Q: The target is an Spx/MgsR family RNA polymerase-binding regulatory protein from Alicyclobacillaceae.

Target sequence: MVLYGYRRCSTCRNALKTLQDSGAQVEFHDIVDMPPSEEMIRTWMDKSGRPIEDFVNTRGTVYRERDLKNAKFTEDEWVRELSQDGKLLKRPILVTDKEVFVGYHEGAYRRIALGAGA

Starting nanobody, numbered sequentially along the chain: EVQLVESGGGLVQPGGSLTLSCAASGFYIIFLVMAWYRQAPGKKRELVAGITSEGSTKYMDSVKGRFTISRDNAKNSVYLQMNSLRAEDTAVYYCATDPENADDLSSLTADLNLWGQGTLVTVSS

All structures and outcomes here come from predictions of the interface, not from measurements of binding.

How does the first trial, L32M/N101D, fare?

A: It ranks worse than the start. The binder's L32, in CDR1, rests against target S10, while N101, in CDR3, hydrogen-bonds to target N57 and lies against R59. The variant has no reliable predicted placement, so neither edit can be singled out.

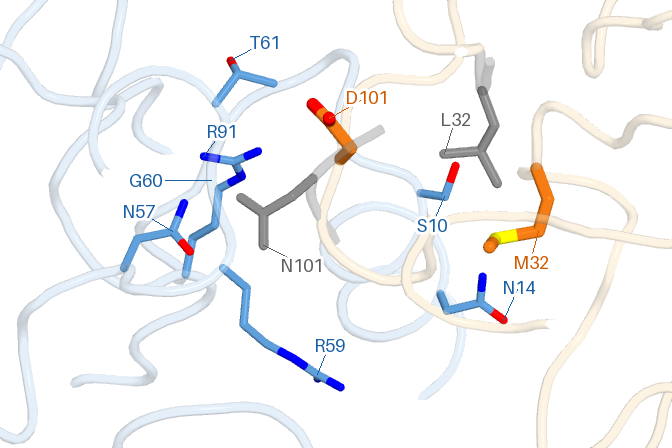
N101D and L32M near target S10, N57 and R59, with old side chains in gray, new ones in orange and target residues in blue. Each close-up shows one of several predicted models, with close polar atoms joined by dashes; the description keeps to bonds found in a majority of the models.

Q: What about T109R/N113H, both in CDR3?

A: The calculation disfavors it. In the start, binder T109 touches target R64, and binder N113 touches target R59. Placing an arginine beside R64 could cause repulsion, though the model cannot position this variant well enough to show it.

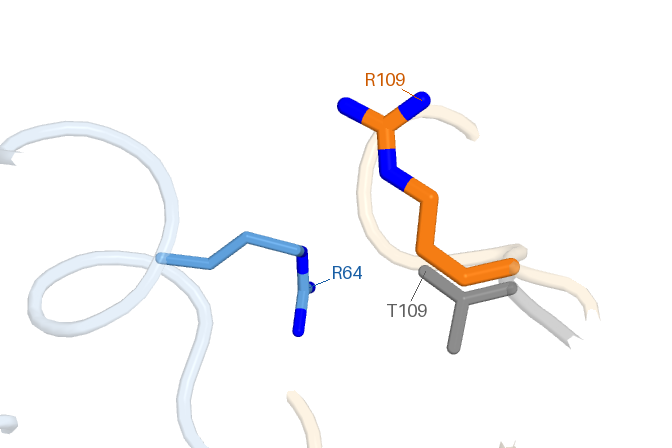
T109R beside target R64, with the variant overlaid on the earlier design's pose.

Q: And L32N/P99L?

A: This variant is less likely to bind, by the model. Binder L32 touches target S10, and binder P99 in CDR3 forms backbone-to-backbone hydrogen bonds with target S10 and T11. Proline's rigidity may hold that stretch in shape, but the new contacts are uncertain and either edit could be responsible.

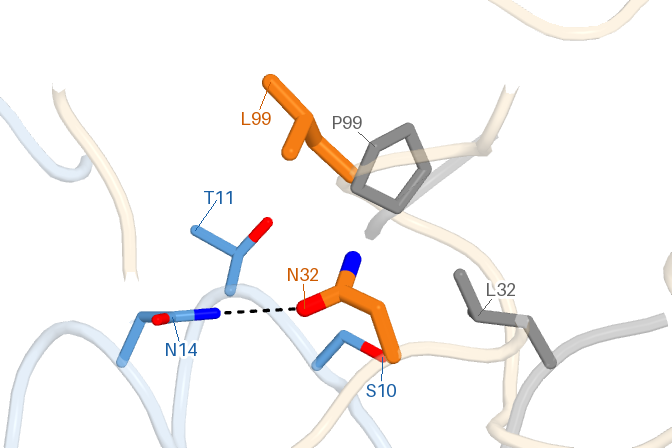
P99L and L32N near target S10, T11 and N14.

Q: Still working from the start, what does Y28H/L112E do?

A: It is predicted to diminish binding. Binder Y28 in CDR1 has a backbone hydrogen bond to target S10, while binder L112 in CDR3 only grazes target R59. Glutamate might seem suited to that arginine, but no dependable pose emerges, and the contacts leave the result unexplained.

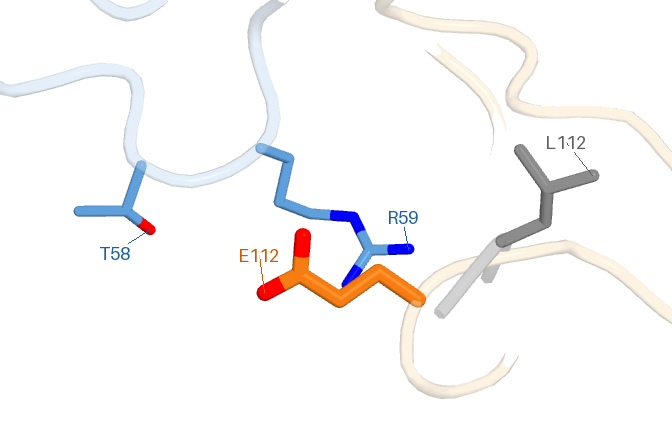
L112E near target T58 and R59, superimposed on the earlier design's pose.

Q: How does I30E/T109Y compare with the start?

A: It ranks far better and becomes the best design so far. In CDR1, I30 has no consistent partner, whereas E30 forms a salt bridge with R13 on a target helix. In CDR3, Y109 gives up threonine's contact with target R64 and finds no lasting replacement.

Elsewhere, binder F27 settles against target S10, Y28 replaces F31 against target R13, and S106 gains a hydrogen bond to target R64. The new charge pair is a plausible cause, although the trial does not separate the edits.

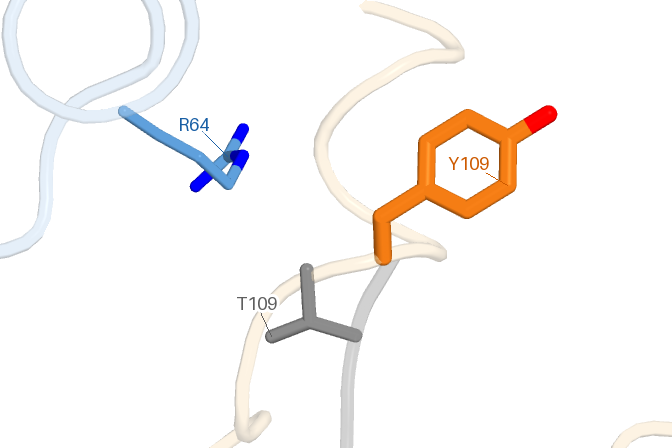
T109Y beside target R64.

Q: With those edits carried forward, what happens with F31Q/S53G?

A: The result is inferior by the score. Binder F31 lies against target R8, and S53 in CDR2 hydrogen-bonds to the same arginine. Q31 merely brushes target R7 and R8, and G53 has no side chain to offer. Binder L32 gains contact with target S10, but apparently too little to offset the looser hold on R8.

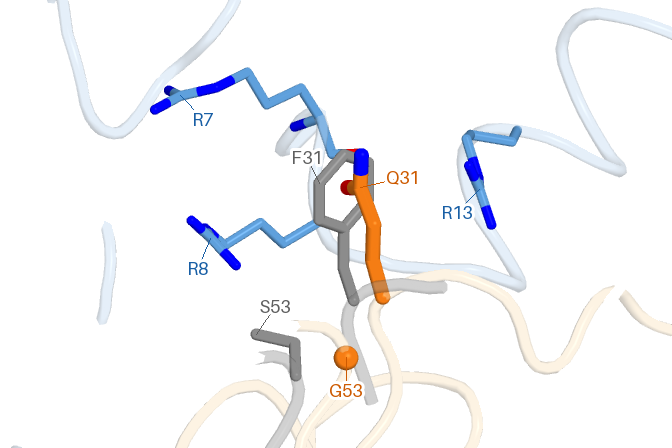
F31Q and S53G near target R7, R8 and R13.

Q: What comes of F27Y/D111Y?

A: It is strongly disfavored by the calculation. Binder F27 in CDR1 sits against target S10, and D111 in CDR3 has a backbone hydrogen bond to target R59. Added bulk or lost negative charge could matter, but the variant's placement is too uncertain to tell.

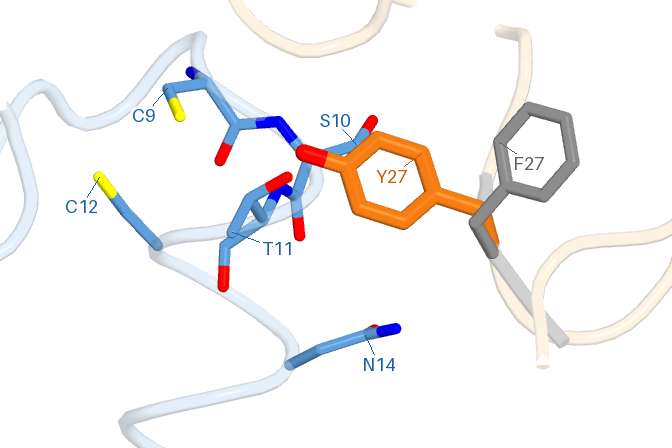
F27Y near target S10, T11 and N14, overlaid on the earlier design's pose.

Q: And F31W/N101L?

A: That pair ranks far worse. In the best design so far, F31 contacts target R8, while N101 hydrogen-bonds to target N57 and R91 and rests on R59. Leucine's side chain cannot make such bonds, and tryptophan needs more room than phenylalanine. Without a trustworthy pose, both remain possible explanations.

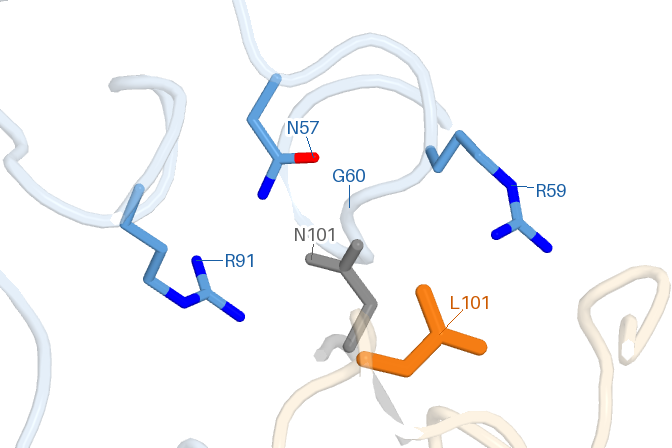
N101L among target N57, R59, G60 and R91.

Q: Where does Y28V/E100A land?

A: It is much less likely to bind, by the model, which finds no convincing arrangement for it. Binder Y28 and E100 have backbone hydrogen bonds to target S10 and R91 respectively, and lean on target R13 and R91. Smaller side chains might lose that packing, and alanine removes a CDR3 charge that probably suits this basic surface.

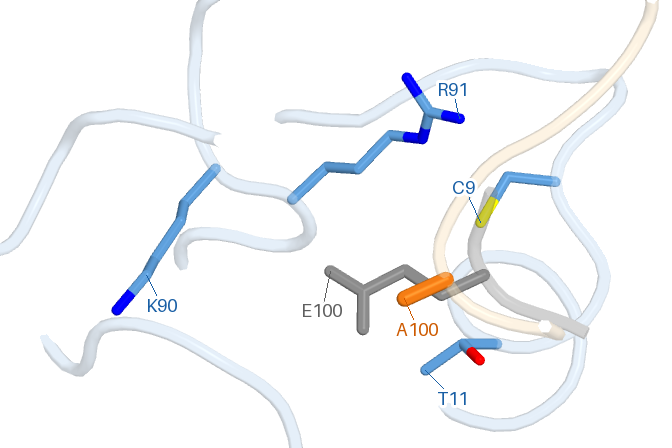
E100A near target C9, T11, K90 and R91.

Q: What does L32D do on its own?

A: It is predicted to boost binding and is carried forward. Binder L32 by now only skims target S10, whereas D32 hydrogen-bonds to it. Binder F31 also regains target R13 as Y28 lets go.

This edit is isolated, so it earns the credit. A carboxylate plausibly suits a serine flanked by arginines. The neutral methionine and asparagine tried here came with other edits, so they are not clean comparisons.

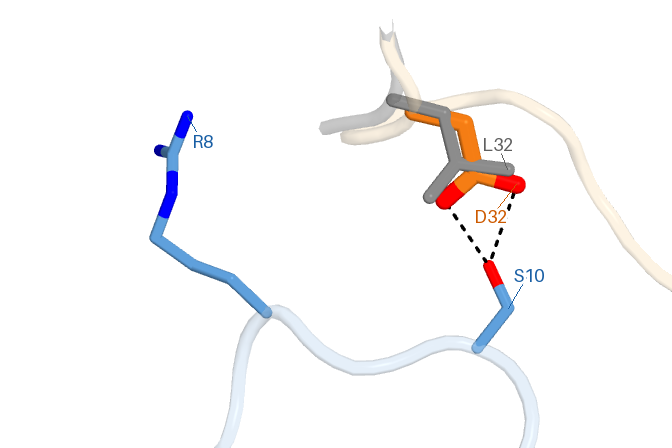
L32D beside target R8 and S10.

Q: How about S107D/Y109T in CDR3?

A: It ranks worse than the best design so far. Binder S107 lightly touches target T61 and R64, while D107 hydrogen-bonds to T61. T109 grazes target R64, where Y109 has no stable contact. Binder D103 also gains contact with target Y6, and D111 a salt bridge with target R64.

However, CDR1 loses the links from its G26, F27 and F31 to target N14, S10 and R8 respectively. Gains in one loop seem to be outweighed by losses in another.

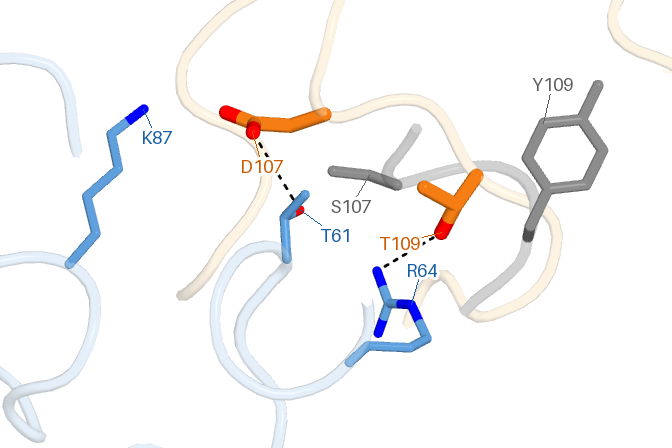
S107D and Y109T near target T61, R64 and K87.

Q: What is the outcome for D98T/S106L?

A: It is predicted to diminish binding sharply. In CDR3, D98 forms a salt bridge with target R59, and S106 hydrogen-bonds to target R64 through both backbone and side chain. The edits remove a charge and a hydroxyl, which may loosen the hold on both arginines, though the new contacts cannot be assigned reliably.

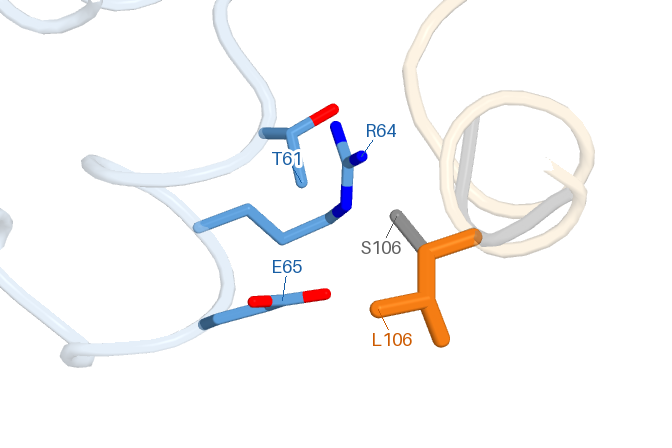
S106L near target T61, R64 and E65, superimposed on the earlier design's pose.

Q: And Y28T/S107D?

A: It is superior by the score, and both edits are kept. Binder T28 retains tyrosine's backbone hydrogen bond to target S10 and adds one to R13. D107 turns serine's light touch on target T61 into a hydrogen bond. Binder D103 also gains a hydrogen bond to target Y6 and a salt bridge with R8.

S107D ranks worse when paired with Y109T, so the accompanying edit matters. T28 may help, Y109 may be worth keeping, or both.

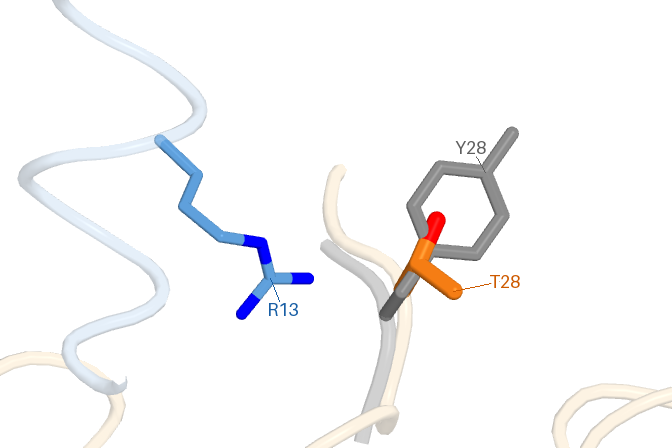
Y28T beside target R13.

Q: From there, what does D103R do?

A: The calculation disfavors it. In CDR3, D103 bonds with target Y6 and R8. R103 instead hydrogen-bonds to the backbone of target R59, bringing like charges close together. Binder P99, A102 and D107 gain contacts, but N101 no longer rests on target R59. Exchanging attraction for repulsion is the likely cost.

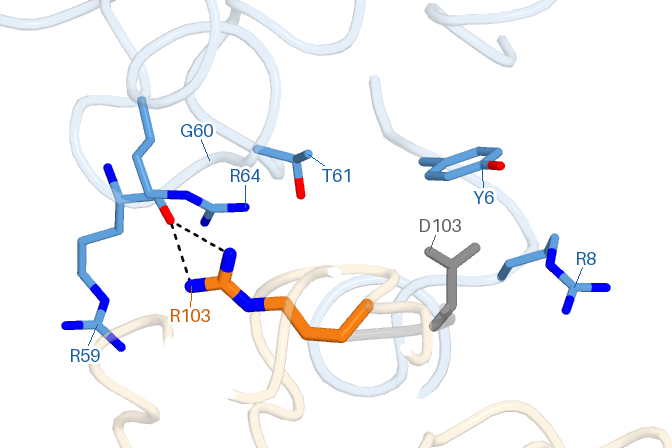
D103R among target Y6, R8, R59 and T61.

Q: How does E100D/N113D fare?

A: It ranks far worse. Binder E100 has backbone hydrogen bonds to target T11 and R91; the shorter D100 still bonds to both and also touches target C9. D113 keeps asparagine's contact with target R59 and adds a salt bridge, while binder D103 gains one with target K87.

Yet binder G26 loses its bond to target N14, and F27 and T28 lose their links to target S10. Again, a richer CDR3 interface appears unable to compensate for a loosened CDR1.

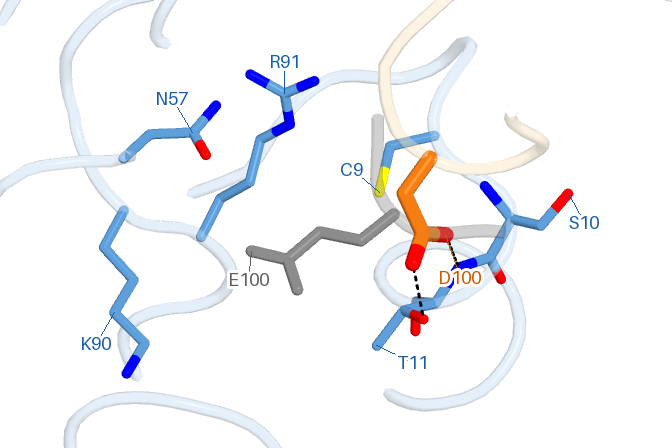
E100D near target C9, T11 and R91.

Q: Which design is best overall?

A: The one carrying Y28T/I30E/L32D/S107D/T109Y. It ranks far better than the start, and its interface is predicted with moderate confidence.

Final sequence: EVQLVESGGGLVQPGGSLTLSCAASGFTIEFDVMAWYRQAPGKKRELVAGITSEGSTKYMDSVKGRFTISRDNAKNSVYLQMNSLRAEDTAVYYCATDPENADDLSDLYADLNLWGQGTLVTVSS

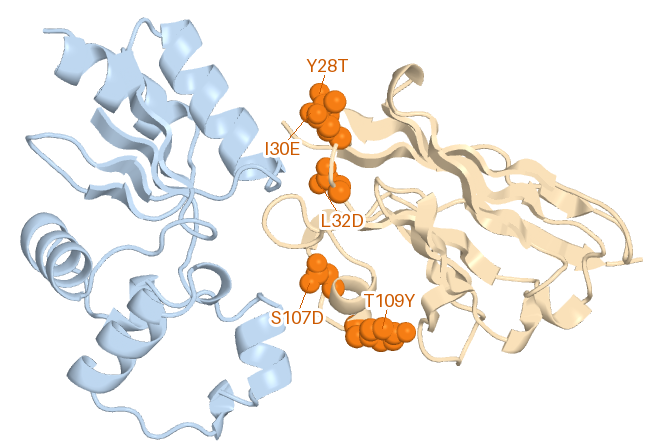
The whole final complex, with the target in pale blue, the binder in pale orange and side chains that differ from the start as orange spheres.

Q: What does this target want from a binder?

A: The predictions favor acidic and small polar side chains facing its arginine-rich surface. In CDR1, that means E30 for target R13 and D32 for target S10, supported by aromatic packing from F27 and F31 and backbone bonds at G26 and T28. In CDR2, E54 pairs with target R8.

In CDR3, they favor D98 for target R59, D103 for target Y6 and R8, N101 for target N57, and D107 for target T61. Binder P99, E100, S106 and D111 carry backbone hydrogen bonds, and N113 rests on target R59. Only the aspartates at binder positions 32 and 103 are tested alone, so the other preferences are less certain.

The predictions argue against placing positive charge beside the target's arginines, replacing polar contacts with hydrophobic side chains, and adding CDR3 contacts, even salt bridges, at the expense of CDR1's hold around target S10 and N14.